The surface this nanobody covered is a patch of strands and loops, with both charged and hydrophobic side chains, on a chaperone DnaJ C-terminal domain-containing protein from Gemmatimonadota.

Target sequence: MMLQVEPDRFFRRDGLDVVCTVPVNLAQALLGSKIKVKTLDGRRVVLRIPPGTKPGQKFRIAGQGIEKNGRRGDQYVEVQVDIPEHLTPEQEAAVKAFAERSGMRY

Starting nanobody: DVQLQASGGGSVQAGGSLRLSCVASQNVFGRGPEGWYRQVPGSQRERVALIIDGDTVYAGSVEGRFTISRDNAKNSIYLQMNNLKPEDSAVYYCRALADRDYWGQGTQVTVSS

Structure prediction before any mutation:
Amino acid sequence: MMLQVEPDRFFRRDGLDVVCTVPVNLAQALLGSKIKVKTLDGRRVVLRIPPGTKPGQKFRIAGQGIEKNGRRGDQYVEVQVDIPEHLTPEQEAAVKAFAERSGMRY
Amino acid sequence: DVQLQASGGGSVQAGGSLRLSCVASQNVFGRGPEGWYRQVPGSQRERVALIIDGDTVYAGSVEGRFTISRDNAKNSIYLQMNNLKPEDSAVYYCRALADRDYWGQGTQVTVSS
Repeated sequence: MMLQVEPDRFFRRDGLDVVCTVPVNLAQALLGSKIKVKTLDGRRVVLRIPPGTKPGQKFRIAGQGIEKNGRRGDQYVEVQVDIPEHLTPEQEAAVKAFAERSGMRY
Repeated sequence: DVQLQASGGGSVQAGGSLRLSCVASQNVFGRGPEGWYRQVPGSQRERVALIIDGDTVYAGSVEGRFTISRDNAKNSIYLQMNNLKPEDSAVYYCRALADRDYWGQGTQVTVSS
């Protein structure tokens, strides 16, 4: 079963701008990372996401949108953060340790 | 696996017309951006026409002369090229960005003055 029936799920248009959604893992969001992102035309660029990147946060890649009448839009990368569905006992212990050091109740 | 087969290229005098066709072996059009790119040897591949989010967009150099269309029943996209110019000479590639980024092998268009 598909979550949505929309055909342009990877890229959507906002005027001359295009928006894509890119998943990152929890460690990348918390610690920051350099990720490779595909532009609308299939080229790859490196995007640096900072430590503490939030779900839904957008990052701009200049000039990688649609060109029309001498104007050119940008590509925006919307970050989704993937949360693991299942943890091993060792992973669970690490998360609990992190939560306790951080004052996160669970 | 999915194959895109481009056809319809050829030689034509300036001012002429050609219609390119791209047929997919499976239903991959309408899933994401799709359209036509072209490349002259020694240059980067350039966007010619796209269908994205239900809209069509064109490179400025071809706007008003080229028309992209899709026929879902035939798993095909087309590029109608009118008033062709020598600078339109290139290999034309069709593309579908669906679950993967699919590219056709290209079809040569040569426009003589």

Every structure and binding outcome here came from computation, not experiment. Residues are numbered sequentially along each chain, and each step edited the template, meaning the best design up to then.

Step 1 was G54Y/D55S/D101T. The binder's Gly54 had no steady contact, while Asp55 in CDR2 and Asp101 in CDR3 formed salt bridges with target Arg13 and Lys38, respectively. Introducing the three gave a large decline in predicted binding. The variant could not be placed reliably, perhaps because both bridging carboxylates were gone.

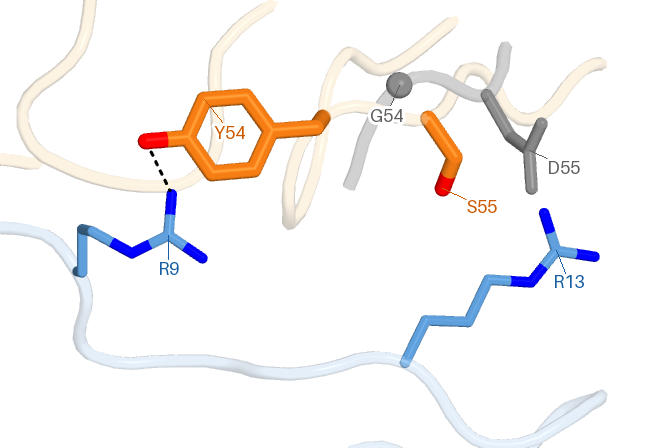
G54Y/D55S near target Arg9 and Arg13, with old side chains gray, new ones orange and target residues blue. Each close-up shows one of several predicted models, with close polar atoms joined by dashes; the discussion ignores those that don't recur across predictions.

Step 2, D53Y/V57D, changed CDR2. Asp53 lay against target Arg13 and hydrogen-bonded to its backbone, and Val57 rested on target Ile66. The predicted outcome was a greatly destabilized complex, with no dependable binding geometry. Either a bulky ring at 53 or a charge beside the target's isoleucine could have been responsible.

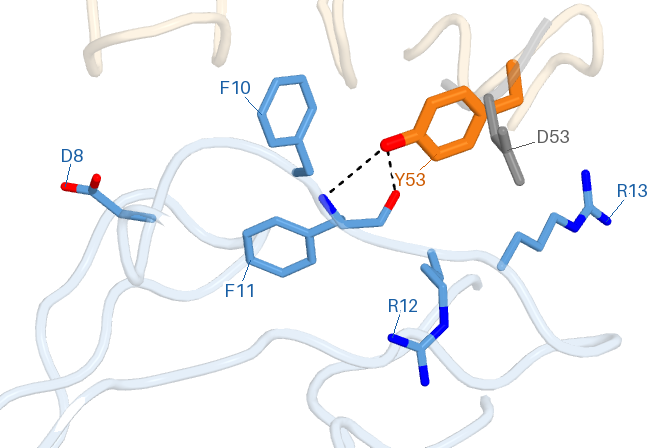
D53Y with target Phe11, Arg12 and Arg13.

Step 3 was T56E/R95K. Binder Thr56 had no regular partner, but Arg95 hydrogen-bonded to the backbone of target Leu40 and leaned on target Asp41. With these swapped in, the nanobody ended up a far weaker predicted binder. Its placement was uncertain. Lysine keeps the charge but may lack the reach and hydrogen-bonding geometry needed here, and Glu56 could also have hurt.

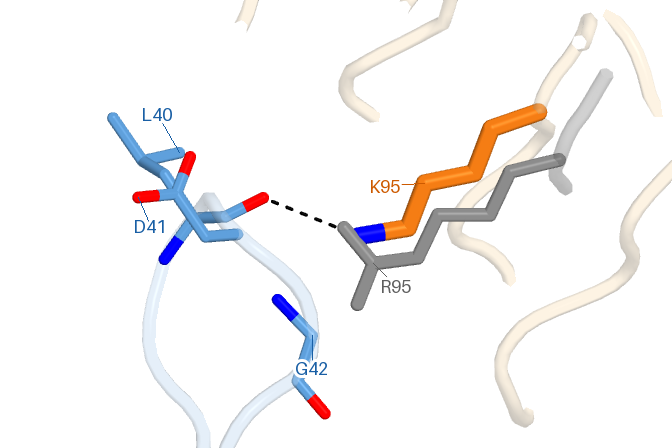
R95K with target Leu40, Asp41 and Gly42.

Step 4, T56I/D101K, replaced the same threonine and the aspartate paired with target Lys38. Against the target, this form was predicted to perform far worse than the template. No trustworthy arrangement emerged, plausibly because the charge reversal set one lysine against another.

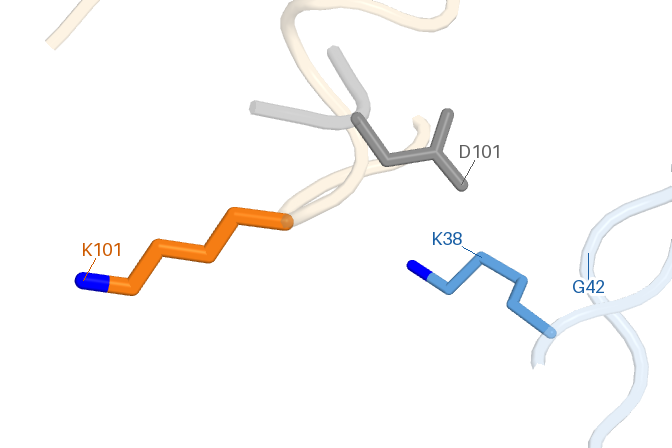
D101K laid onto the template's pose, with target Lys38 and Gly42.

Step 5, G30F/R95Y, altered Gly30 in CDR1, which had no steady contact, and Arg95, the partner of target Leu40 and Asp41. Introducing the pair brought a steep decline in computed binding. The complex was not modelled with confidence, but tyrosine probably could not reproduce arginine's bond to the target backbone.

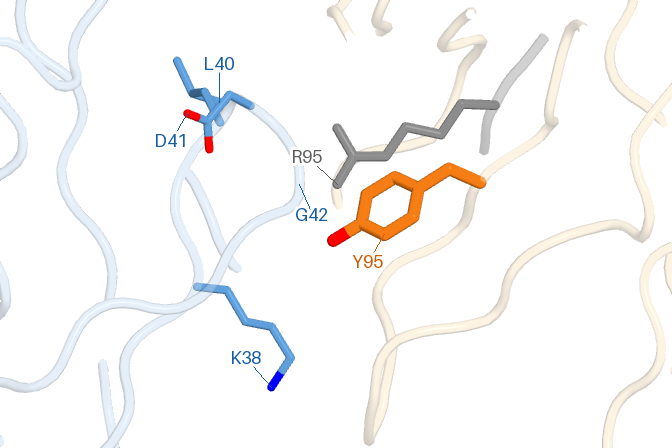
R95Y with target Lys38, Leu40 and Asp41.

Step 6 was R31Y/D55Q. Binder Arg31 grazed target Asp8 and Arg9, and binder Asp55 paired with target Arg13. The modelled outcome was a much less stable complex, without a clear docking position. Neutral glutamine cannot form a salt bridge, which may account for part of the loss.

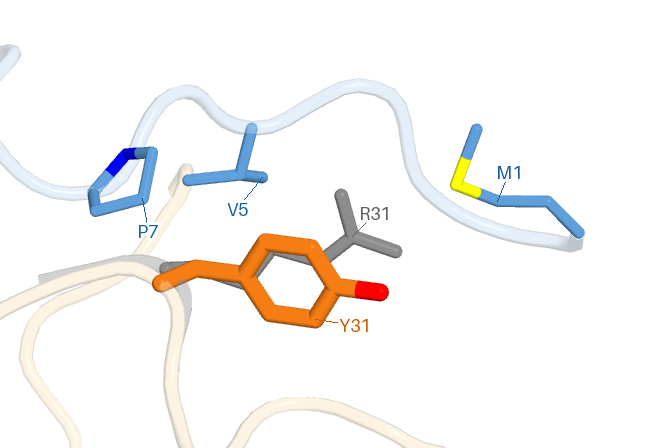
R31Y with target Met1, Val5 and Pro7.

Step 7 was P33G/A98K. Pro33 in CDR1 sat against target Phe11 and Leu40, while Ala98 in CDR3 had no consistent contact. Swapping these in made a stronger predicted binder, which became the template. Gly33 and Lys98 only brushed target Phe11 and Phe10, respectively, and the gains appeared elsewhere. Binder Arg31 made a backbone-to-backbone hydrogen bond with target Phe10, binder Ile52 reached target Ile66, and binder Tyr37 moved its hydrogen bond from target Asp41 to the Leu40 backbone. Removing the rigid proline may have let CDR1 settle, though neither edit was tried alone.

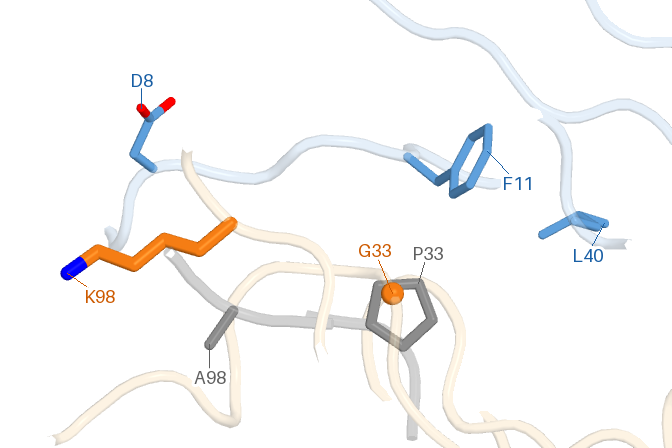
P33G/A98K with target Asp8, Phe11 and Leu40.

Step 8, G33V/L50P, replaced the new glycine, lightly touching target Phe11, and Leu50, which rested on target Leu40. This form performed far worse than the template in the prediction. Val33 pressed against target Phe11, but Pro50 had no steady contact. The binder also lost Arg31's backbone bond and the packing of Tyr37 and Trp103 on target Asp41 and Gly42. Proline likely cost a hydrophobic contact and distorted its strand, while branched valine may have restricted CDR1 again.

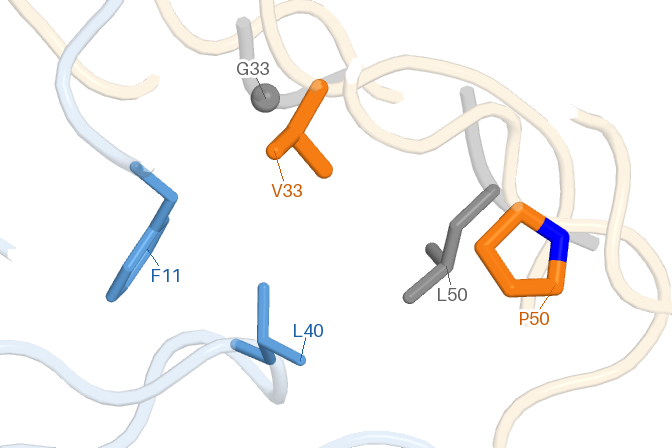
G33V/L50P with target Phe11 and Leu40.

Step 9 was T56P/L97G/D99E. In the binder, Thr56 had no steady partner, Leu97 lay against target Phe10, Phe11 and Lys38, and Asp99 skimmed that lysine. Introducing them improved predicted binding, and all three were carried forward. Gly97 made a backbone hydrogen bond to target Lys38, while Glu99 lay against target Phe10 and made a backbone hydrogen bond to target Arg44. Binder Lys98 gained a salt bridge with target Asp8, and binder Arg95 met target Gly42, although it also neared the like-charged Lys38. Pro56 made no steady contact. Trading leucine's bulk for flexibility may have let CDR3 lie closer.

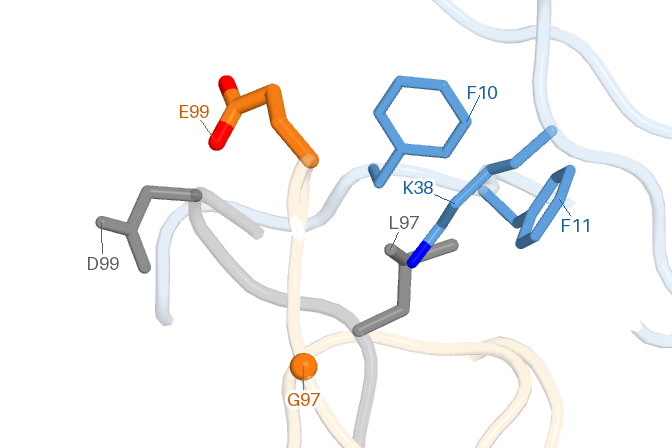
L97G/D99E with target Phe10, Phe11 and Lys38.

Step 10 was R31F/G32S. Binder Arg31 held its backbone bond to target Phe10, and Gly32 next to it only grazed target Arg9 and Phe11. The predicted outcome was a more stable complex, making this the template. Phe31 kept the bond and added packing against target Asp8. Ser32 nestled against target Arg9 and Phe11 and hydrogen-bonded to the latter's backbone. A small hydroxyl side chain seems well suited to this exposed stretch of main chain, though Phe31 may share the credit.

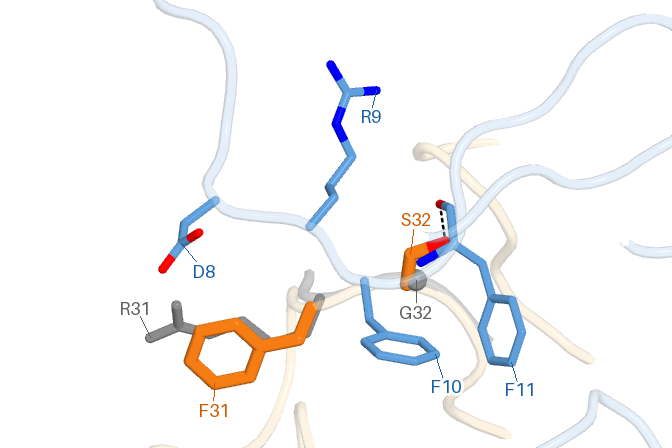
R31F/G32S with target Asp8, Arg9, Phe10 and Phe11.

Step 11 was F31Y/D53Y/K98W. Phe31 touched target Asp8 and Phe10. Asp53 by now bridged to target Arg9 and contacted target Arg12 and Arg13, while Lys98 paired with target Asp8 and made a backbone bond to target Lys38. Introducing these aromatics caused a large drop in predicted binding and left no convincing pose. Giving up two salt bridges for bulky rings was the likely cost.

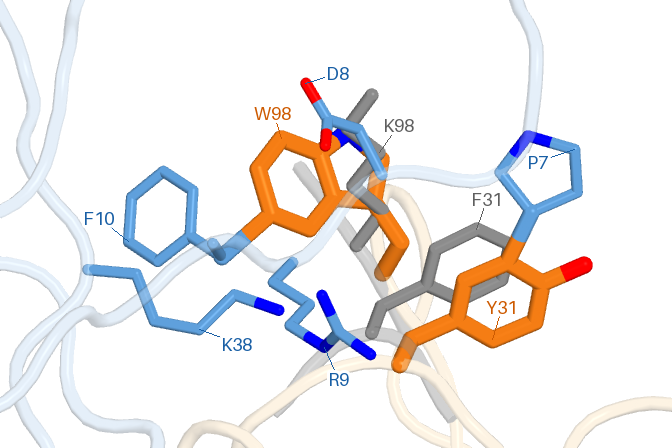
F31Y/K98W with target Asp8, Phe10 and Lys38.

Step 12, D53N/G97R, changed the aspartate bridging to target Arg9 and the glycine bonded to target Lys38. Against the target, the computed performance fell far below the template's. The model could not place it securely. Asparagine has aspartate's size without its charge, and arginine may have crowded or repelled the target's lysine, so either edit could explain it.

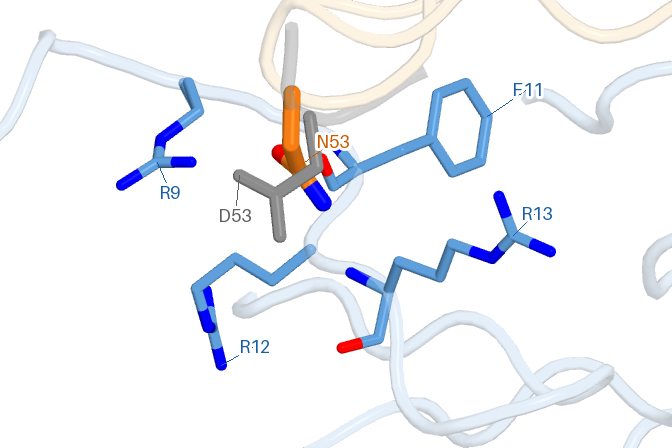
D53N laid onto the template's pose, with target Arg9, Arg12 and Arg13.

Step 13 was F31S/S32I/D101E. Binder Phe31 and Ser32 lined the target loop from Asp8 to Phe11, and binder Asp101 paired with target Lys38. Introducing the set sharply reduced predicted binding. Ser31 still hydrogen-bonded to that loop's backbone, but Ile32 made only glancing contacts and Glu101 formed no salt bridge. The backbone bond to target Lys38 passed from binder Gly97 to Glu99. Isoleucine was probably too large, and glutamate's extra length may have misplaced its charge.

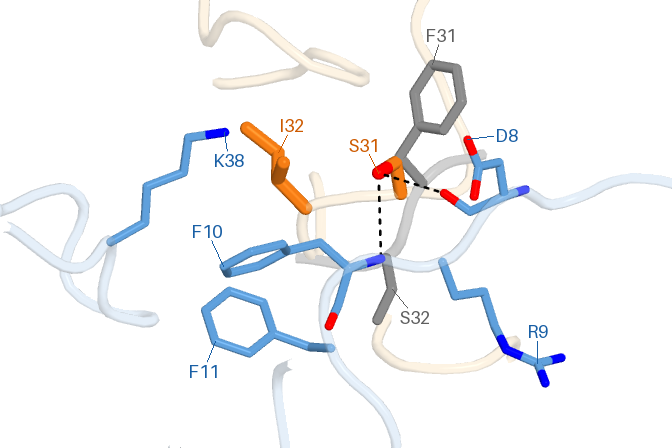
F31S/S32I with target Asp8, Arg9, Phe10 and Phe11.

Step 14, S32G/E99D, restored two starting residues. Ser32 had engaged target Arg9 and Phe11, and Glu99 target Phe10 and Arg44. The outcome was a less stable predicted complex. Gly32 hardly reached target Phe11, while Asp99 kept the backbone bond to target Arg44 but lost the packing on Phe10. Both shorter residues apparently left useful contacts unmade.

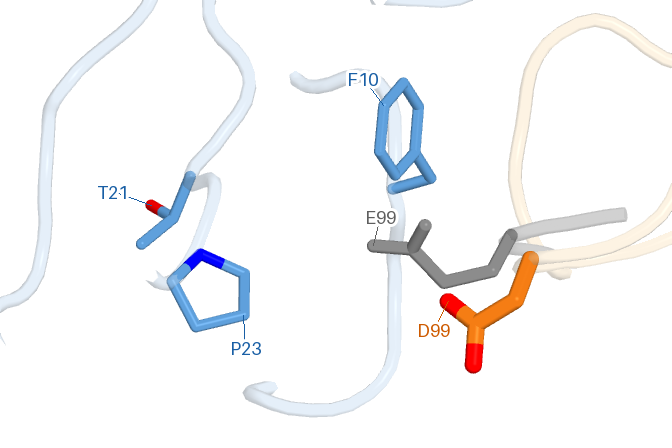
E99D with target Phe10, Thr21 and Pro23.

Step 15, D53A/D101A, replaced the binder's salt-bridge partners for target Arg9 and Lys38. With alanines swapped in, the nanobody ended up a much weaker predicted binder. It had no reliable pose, suggesting that one or both carboxylates helped to position it.

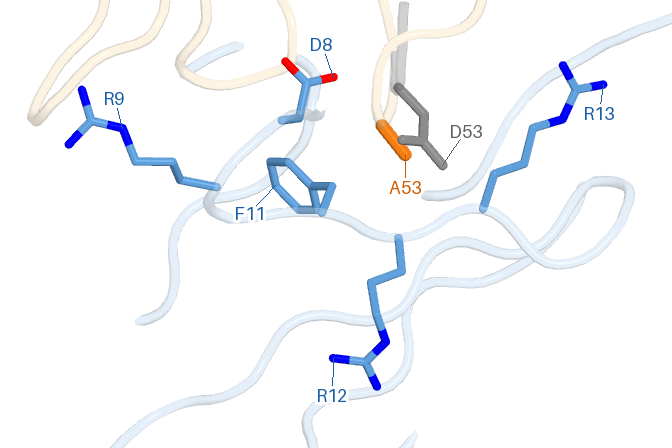
D53A with target Arg9, Arg12 and Arg13.

Step 16 was G30D/F31L/D101S. Gly30 skimmed target Asp8 and Arg9, Phe31 engaged target Asp8 and Phe10, and Asp101 bridged to target Lys38. This form was predicted to perform far worse than the template. All three new residues made only faint contact. Binder Ser32 gained a bond to the backbone of target Phe10, but binder Leu50 came off target Leu40 and binder Arg95 lost its bond to the backbone of target Thr39. Losing the salt bridge and position 31's backbone pairing may have loosened the wider interface.

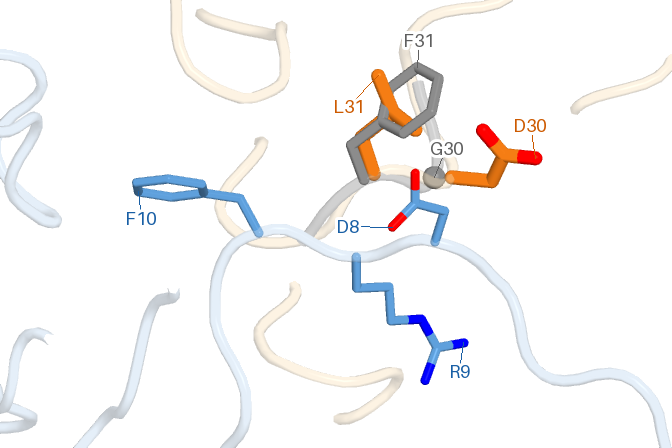
G30D/F31L with target Asp8, Arg9 and Phe10.

Step 17, G30I/K98H, changed the glycine near target Asp8 and Arg9 and the lysine paired with that aspartate. Introducing them produced a large decline in computed binding. Ile30 grazed target Asp8, and His98 kept the backbone bond to target Lys38 without the salt bridge. Binder Phe31 and Asp53 lost their bonds to the target backbone, and binder Ile52 took over from Ser32 in packing on target Phe11. Mostly neutral histidine was probably a poor partner for aspartate, and isoleucine may have displaced CDR1.

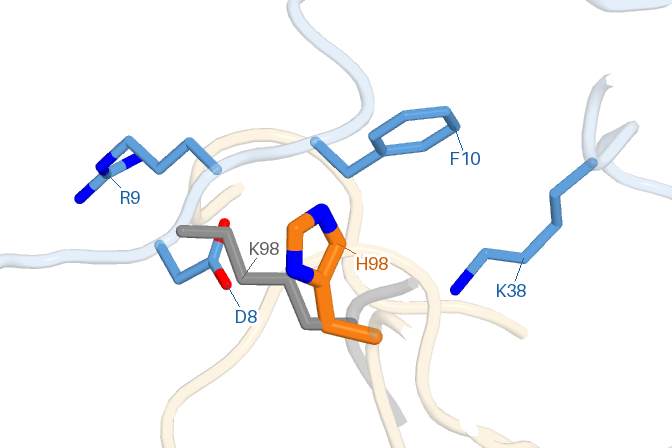
K98H with target Asp8, Phe10 and Lys38.

The best design overall came from step 10. It carried R31F/G32S/P33G/T56P/L97G/A98K/D99E and was predicted to bind far better than the start, with a confidently modelled interface.

Final sequence: DVQLQASGGGSVQAGGSLRLSCVASQNVFGFSGEGWYRQVPGSQRERVALIIDGDPVYAGSVEGRFTISRDNAKNSIYLQMNNLKPEDSAVYYCRAGKERDYWGQGTQVTVSS

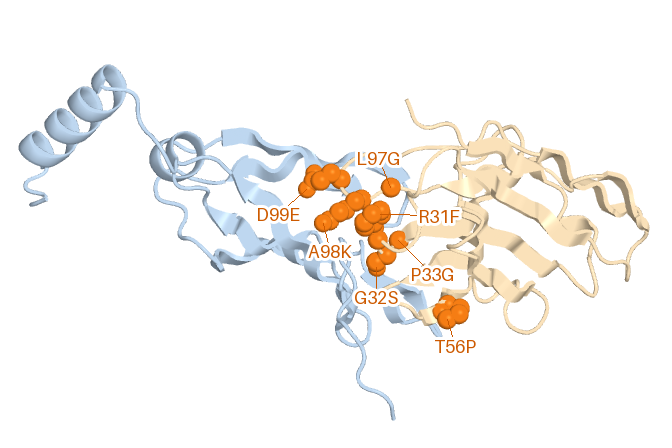
The final complex, with the target pale blue, the binder pale orange and side chains that differ from the start as orange spheres.

For this target, the predictions favored aspartates at binder positions 53, 55 and 101, facing target Arg9, Arg13 and Lys38, and a lysine at 98 facing target Asp8. They kept hydrophobic Leu50, Ile52 and Val57 over target Leu40 and Ile66, and Arg95 against the target backbone. Framework Tyr37 and Arg47, never edited, held target Leu40 and Asp41. The favored loops could hydrogen-bond along the target's main chain, with phenylalanine at 31, a small serine at 32, glycines at 33 and 97, and glutamate at 99 reaching target Phe10.

Since edits always came in groups, the individual preferences are inferences. The predictions argued against neutralizing the salt bridges, reversing or lengthening Asp101, replacing Arg95, putting proline at 50, and adding bulk at 30, 33 or 97, or beyond serine at 32.